# Designing a minibinder against a ferric uptake regulation protein

The target is the ferric uptake regulation protein from Burkholderiaceae.

Target sequence: MRPTFPRVLVLEFFQQHAHEHFSAEQLYKRLNENMRNLSLGTLYRALGLLVDAKLLSSVAFGDGRLVYELNDGTRHDHLVCTACGCIHEFFDAEIEARQTAVADNFEFDVSERQLVVFGLCAECRKG

Starting binder sequence: QKAEYKAKLRELILEYAKKKSEESGDDDEYFKEEFRRVIRIALEFLEGRPNLTEDIVEAVARIFQ

Structure prediction before any mutation:
Amino acid sequence: MRPTFPRVLVLEFFQQHAHEHFSAEQLYKRLNENMRNLSLGTLYRALGLLVDAKLLSSVAFGDGRLVYELNDGTRHDHLVCTACGCIHEFFDAEIEARQTAVADNFEFDVSERQLVVFGLCAECRKG
Amino acid sequence: QKAEYKAKLRELILEYAKKKSEESGDDDEYFKEEFRRVIRIALEFLEGRPNLTEDIVEAVARIFQ
């Protein structure tokens, strides 16, 4: 496109890597492997626009990491390996229902929730 | 309903491409091919989403402006 917008490049990348998670630095390295000449500042601006438009989601795991993922309109939670940093998505309707039941029991008006489980992935468990 | 949103998105992007072509006075076939790529990427994004709203369609259209 005239010119190829960084926003288009980023969105296209995530469409090809659905369910994967990338930090801005990881994206920077991957997108510039083909000599795109994309600055880190331009990348951050593009990511911000895509998150604001709800086309990507940013996820902060509370361990200081901020990663991005394609926002496909579905809910999911995360498993995070504390050794290698790999991230697995999951959804469990019974977990969702129990969280709702707990909130209802406390008469909470829930606005947001996040579930992150930290541990060792199968590969890292083997040492 | 997804088809209706995809048609609306295609129309919005094509209107923008026509406007930009008229403003520049450039009717380069290469320029037109880039907008076809933009449309393909945008429609693929909508196809992958289980639930669509008019707000999402408009947000996608704005990304390509």

All structures and effects described here are computational predictions, and none has been confirmed by experiment.

## Helix 2 and the surrounding segments

When R49->A/I56->F/Q65->K is introduced into the binder, the complex is predicted to be weaker. The edits lie in the loop after helix 2, in helix 3 and at the C terminus. Neither this variant nor the starting design has a reliably modelled position on the target, so contacts offer no explanation.

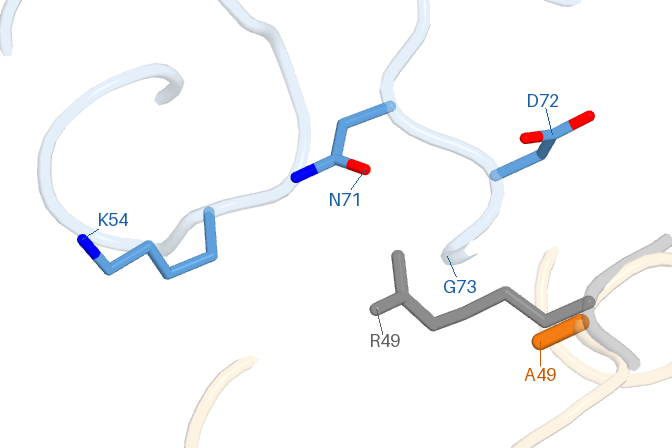
R49->A near target K54, N71, D72 and G73; close-ups show the old side chain in gray, the new one in orange and target residues in blue. The close-ups each come from a single predicted structure, whose polar contacts are dashed; a bond that most other predictions lack is treated as absent in the text.

Introduced into the starting design, I41->R/R49->Q impairs predicted binding. A hydrophobic residue on helix 2 becomes charged and the following loop loses a charge, but the binder's placement remains uncertain.

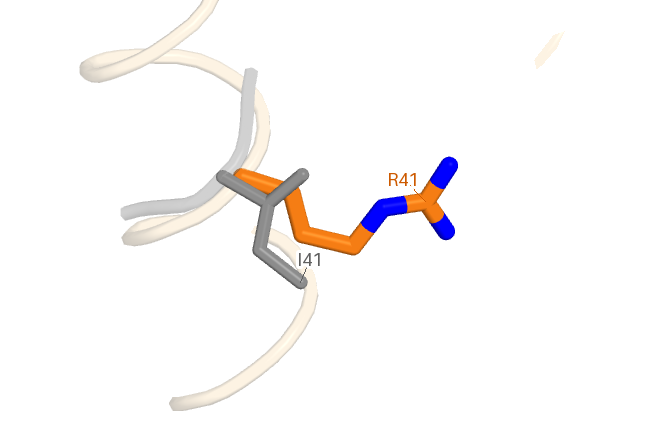
I41->R, with the old binder laid onto the new pose and no target residue close enough to draw.

With I56->P/I63->V, binding is expected to decrease relative to the starting design. Proline may distort helix 3, while valine shortens a side chain in the tail. No dependable interface emerges against which to judge either edit.

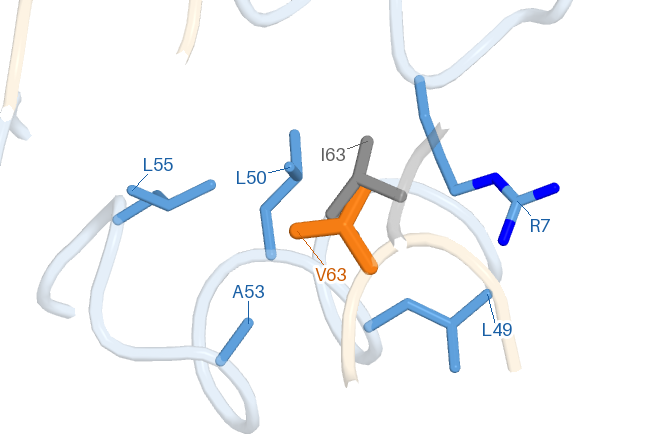
I63->V near target R7, L49, L50, A53 and L55.

R37->L/E44->Q/F64->Y counts as a loss for predicted binding. It removes two charges from helix 2 and adds a hydroxyl to the tail, again without defining how the binder docks.

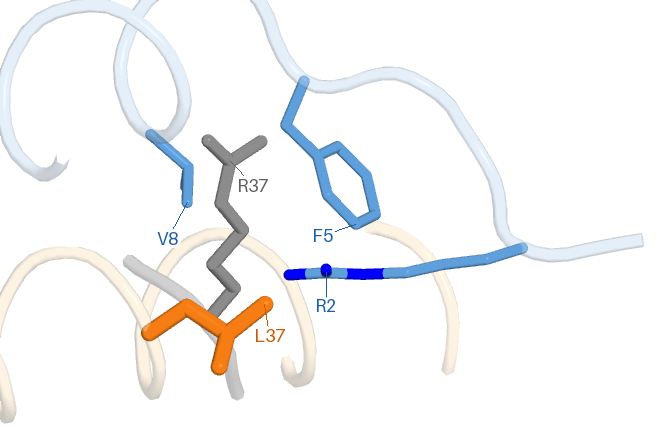
R37->L near target R2, F5 and V8, with the old binder laid onto the new pose.

When I41->V/R49->A is introduced, the modelled complex is weaker. Shortening these side chains in helix 2 and the next loop leaves the binding mode unresolved, and the starting design remains the best so far.

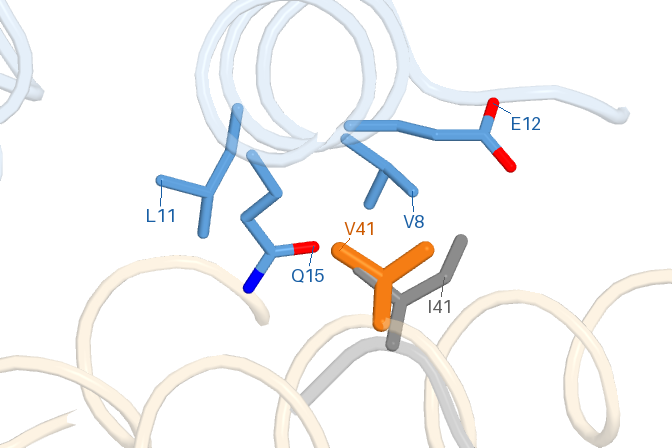
I41->V near target V8, L11, E12 and Q15.

In the same background, D26->M/I41->V greatly improves predicted binding, and both edits are carried forward. The binder now docks in a defined way. Its V41 rests against target V8, L11 and E12, with a backbone-mediated hydrogen bond to Q15, suggesting that a compact hydrophobic residue suits this helical surface. M26, in the loop before helix 2, makes no lasting contact. Since valine did not help alongside R49->A, the gain cannot be assigned to it alone.

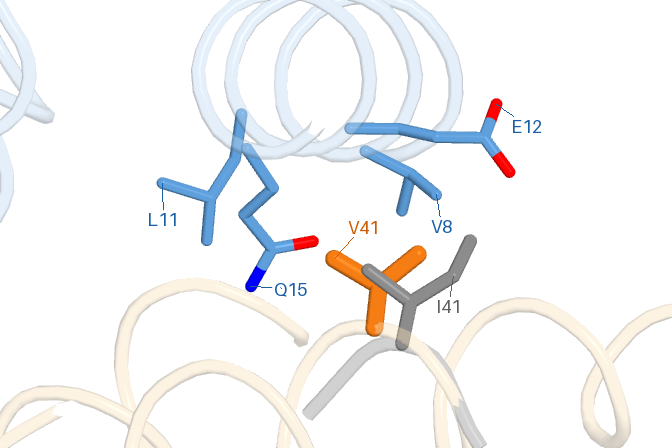
I41->V beside target V8, L11, E12 and Q15.

With V41->L/E44->D/F64->I, binding is expected to fall far below that of the best design so far. The defined docking disappears, including the packing of binder V41 on the target helix and F64 on target V8. Leucine may fit poorly where valine sat, although the tail edit and the shortening of E44, which only grazed target Q15, could contribute.

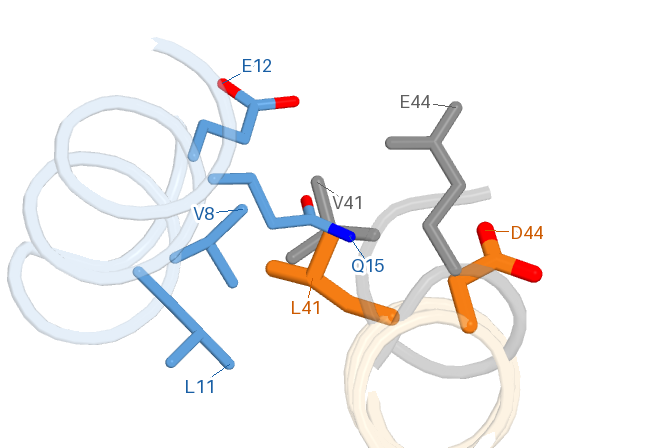
V41->L and E44->D near target V8, L11, E12 and Q15.

## The target-facing side of helix 2

E34->R/R37->S amounts to a large loss in predicted binding. Binder R37 packed against target V8 and formed a salt bridge with E12, whereas serine only brushes V8. Position 34 exchanges a marginal contact with target R2 for one with F5. Lost packing and charge pairing may matter, as may placing arginine near the target's basic N terminus.

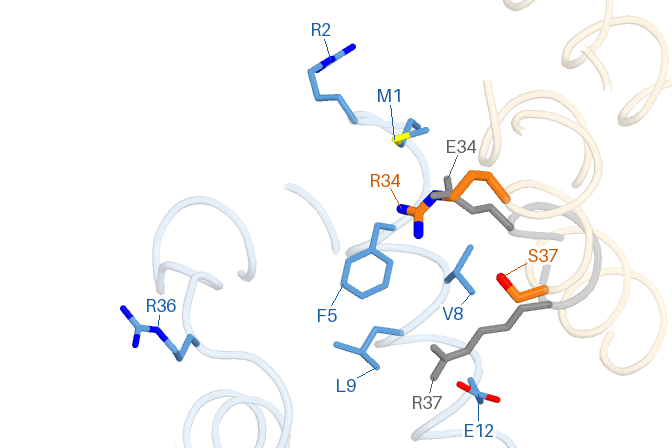
E34->R and R37->S near target R2, F5, V8, E12 and R36.

When E34->F/R62->Q is introduced, the complex is predicted to be weaker. Binder F34 lies against target P3, T4, F5 and V8, where glutamate only skimmed R2. Position 62, in helix 3, has no persistent contact in either form. The added packing does not explain the decline, and shows that more contact need not mean a better design.

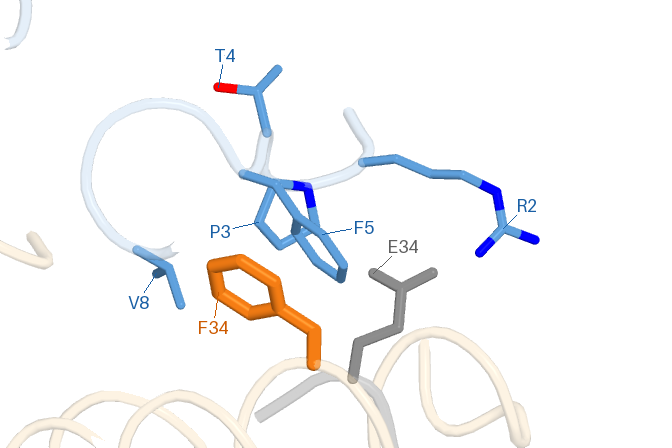
E34->F near target R2, P3, T4, F5 and V8.

Introduced into this binder, F31->M/R37->E/E44->A has essentially no effect on predicted binding and is not retained. Position 31 loses a faint contact with target R2, and position 44 still grazes Q15. More surprisingly, E37 replaces the salt bridge to target E12 with a like-charge approach. The contacts do not account for this tolerance, which argues against the bridge being indispensable.

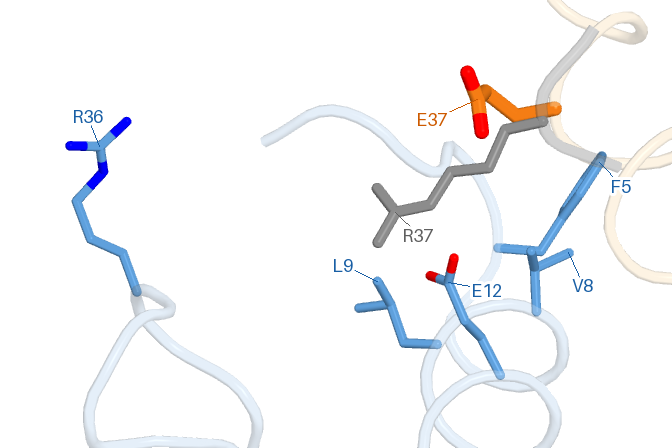
R37->E near target F5, V8, L9, E12 and R36.

With R37->Y/V41->W/E44->T, binding is expected to decrease sharply, and the binder no longer has a clear placement. Tryptophan is probably too bulky for the site that valine occupied against target V8, L11 and E12. The variant also removes binder R37's salt bridge and alters the residue beside target Q15, so the cause is not isolated.

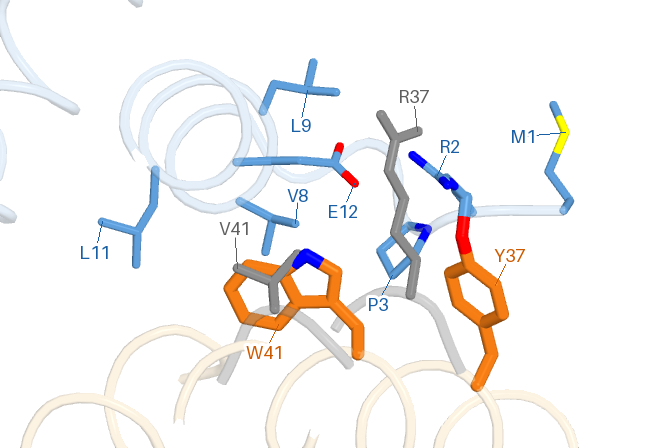
V41->W and R37->Y near target R2, P3, V8, L9, L11 and E12.

E34->D/F35->L/V38->D/F45->N is a heavy loss for predicted binding, and the docking again becomes uncertain. Of these helix 2 residues, only F45 made substantial contact, covering target L11, L55 and L70. Asparagine is a poor match for three leucines, and D38 would bring a charge near target V8. Either could plausibly disrupt the interface.

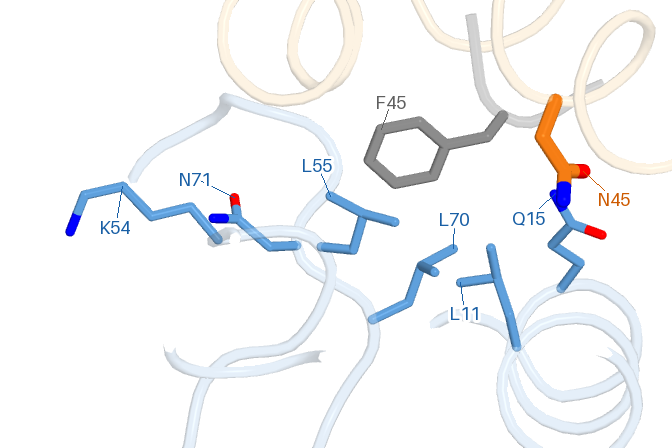
F45->N near target L11, Q15, L55 and L70, with the variant laid onto the earlier design's pose.

## The flanks of the interface

When K20->L/F35->T/G48->R is introduced, the modelled complex is tighter, and this becomes the best design so far. At the end of helix 2, glycine only skimmed target D72; R48 reaches across Q15 and L70 and hydrogen-bonds to the Q15 backbone. L20, on helix 1, gains packing against target F5, while position 35 remains out of contact. Both new contacts may help.

Elsewhere, binder F45 gains a backbone-mediated hydrogen bond to target Q15, and I56 meets target L55. Binder R62 takes over from I63 in bonding to target R7, and I63 leaves target L49 and A53.

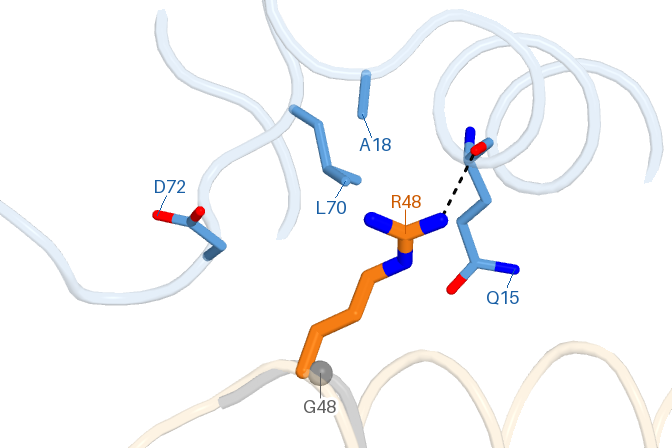
G48->R near target Q15, A18, L70 and D72.

In this new background, F31->L/R37->A/A59->E/F64->L severely impairs predicted binding and leaves no trustworthy pose. Binder F64 had packed on target F5, F31 had brushed it, and R37 had paired with target E12, though close to the like-charged R36. In helix 3, E59 puts an acid where alanine grazed target A53 and L55, possibly too near D52. No single edit can be blamed.

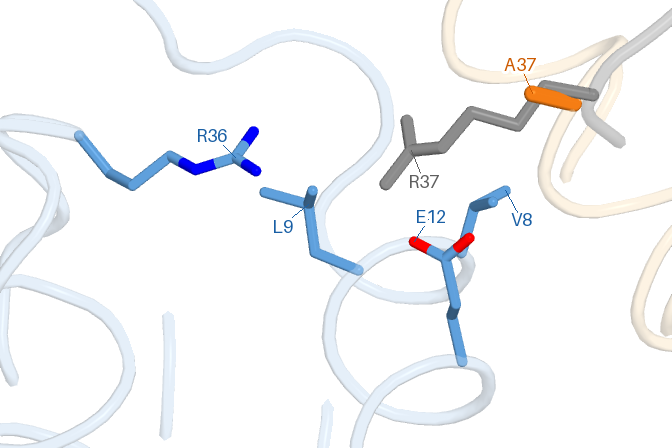
R37->A near target V8, L9, E12 and R36, with the variant laid onto the earlier design's pose.

With F31->Q/R49->K, binding is expected to decrease. Lysine preserves the binder loop's hydrogen bond to the target N71 backbone and its packing on D72, while Q31 loses a light contact with target F5. Binder V38 and I56 lose packing on target V8 and L55, although R37 and I63 gain contacts. This wider rearrangement may matter more than either local change.

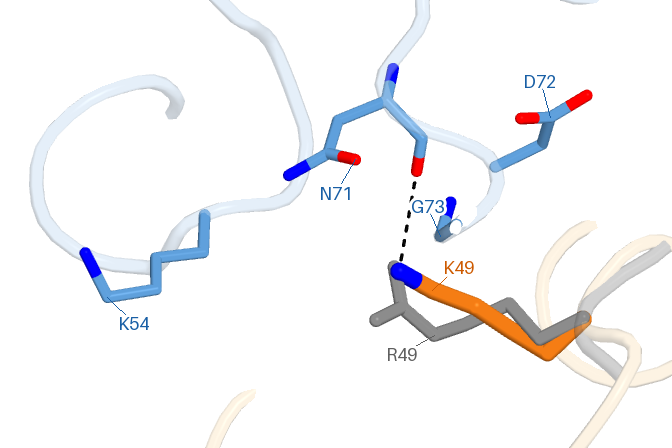
R49->K near target K54, N71, D72 and G73.

R37->K/E44->N is also unfavorable for predicted binding. Binder K37 keeps the salt bridge to target E12 and adds packing on V8, and N44 still lies against Q15. However, the backbone-mediated hydrogen bonds from binder F45 to target Q15 and from R62 to target R7 disappear, suggesting that the binder is less well seated.

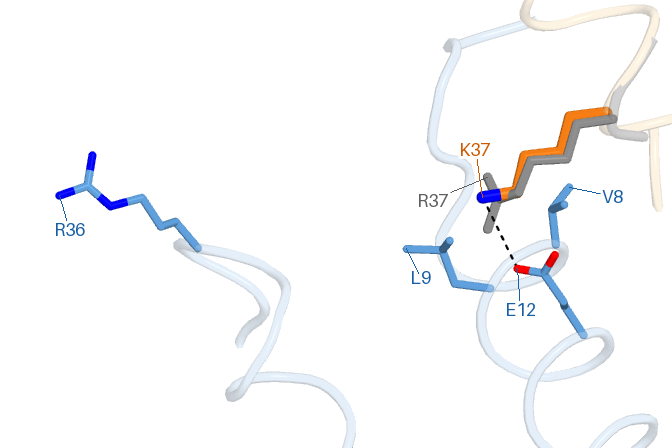
R37->K near target V8, L9, E12 and R36.

When M26->L/V38->A/A59->R/F64->M is introduced, the complex is predicted to be tighter, and all four edits are kept. Binder R59 packs on target A53 and hydrogen-bonds to the D52 backbone, a reach that alanine lacked. A38 and M64 preserve packing on target V8 and F5 respectively, and position 26 still makes no stable contact. Binder I56 and R62 lose their contacts with target L55 and R7. R59 is a plausible source of the gain, but is not tested alone.

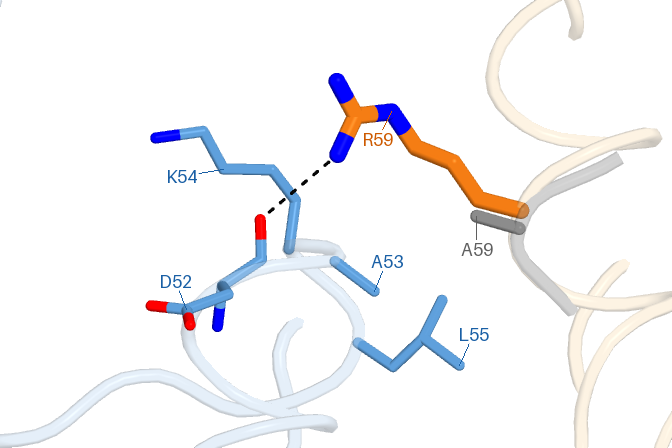
A59->R near target D52, A53, K54 and L55.

Introduced into the best design so far, Y30->E/V41->T/F45->S greatly impairs predicted binding, and the docking is no longer well defined. Binder Y30 had packed on target R2 and hydrogen-bonded to the P3 backbone. Threonine resembles valine in shape but brings a hydroxyl toward target V8 and L11, while serine cannot cover the leucine patch as F45 did. Lost hydrophobic packing along helix 2 is a likely cause.

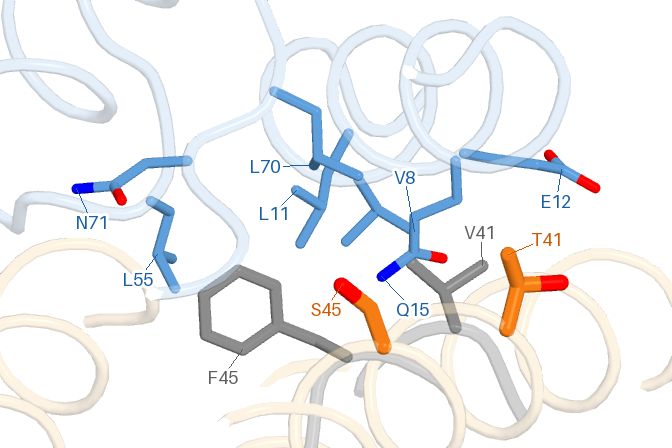
F45->S and V41->T near target V8, L11, E12, Q15, L55 and L70.

With E44->L/R49->N, binding is expected to decrease. Binder L44 still packs on target Q15, but the short N49 loses the hydrogen bond to the N71 backbone and only brushes D72 and G73. Binder F45 and R48 also lose contacts with target Q15, and R59 its bond to D52, suggesting a loosening of this whole flank.

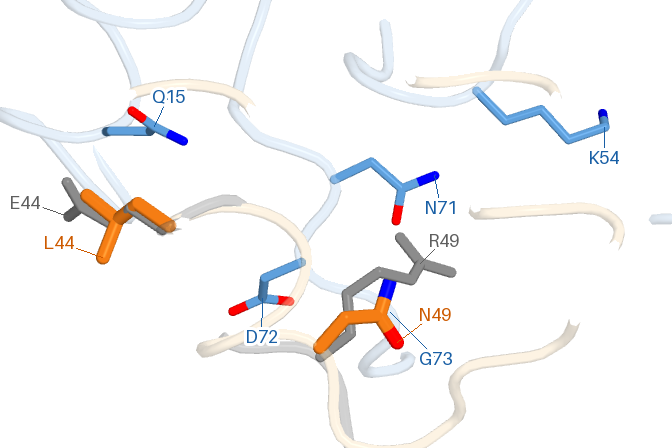
R49->N and E44->L near target Q15, K54, N71, D72 and G73.

## What the target wants from a binder

The best design overall carries K20->L/D26->L/F35->T/V38->A/I41->V/G48->R/A59->R/F64->M. It is predicted to bind far better than the starting design, through a confidently modelled interface.

Final binder sequence: QKAEYKAKLRELILEYAKKLSEESGLDDEYFKEETRRAIRVALEFLERRPNLTEDIVERVARIMQ

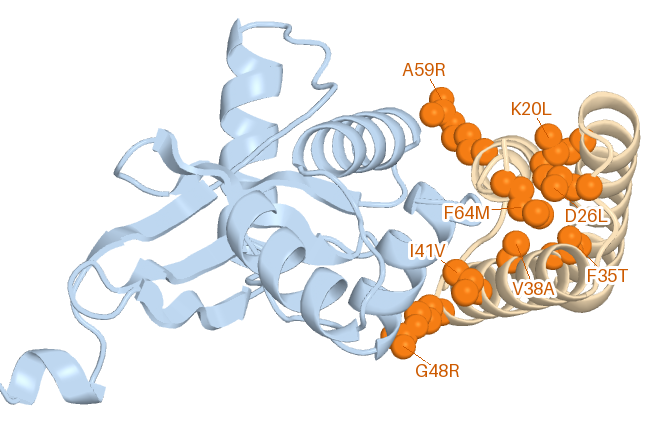
The final complex, with the target in pale blue, the binder in pale orange and side chains that differ from the start as orange spheres.

The predictions favor a hydrophobic center on binder helix 2: a compact valine at 41 against target V8, L11 and E12, a phenylalanine at 45 over L11, L55 and L70, and a small nonpolar residue at 38 against V8. Binder Y30, F31 and M64 extend the packing to target R2 and F5, while V60 and I63 cover L55 and V8.

Around this center, the predictions favor long basic side chains that both pack and hydrogen-bond to exposed target backbone: R48 at Q15, R49 at N71 and R59 at D52. Binder R37 and R40 pair with target E12, and D28 with target R2, although the bridge from position 37 appears dispensable in at least one background.

The changes to avoid are larger or polar residues at 41, small polar residues at 45 and replacement of R49, all of which occur only in variants with weaker predicted binding. Because every variant combines edits, these preferences remain inferences about individual positions.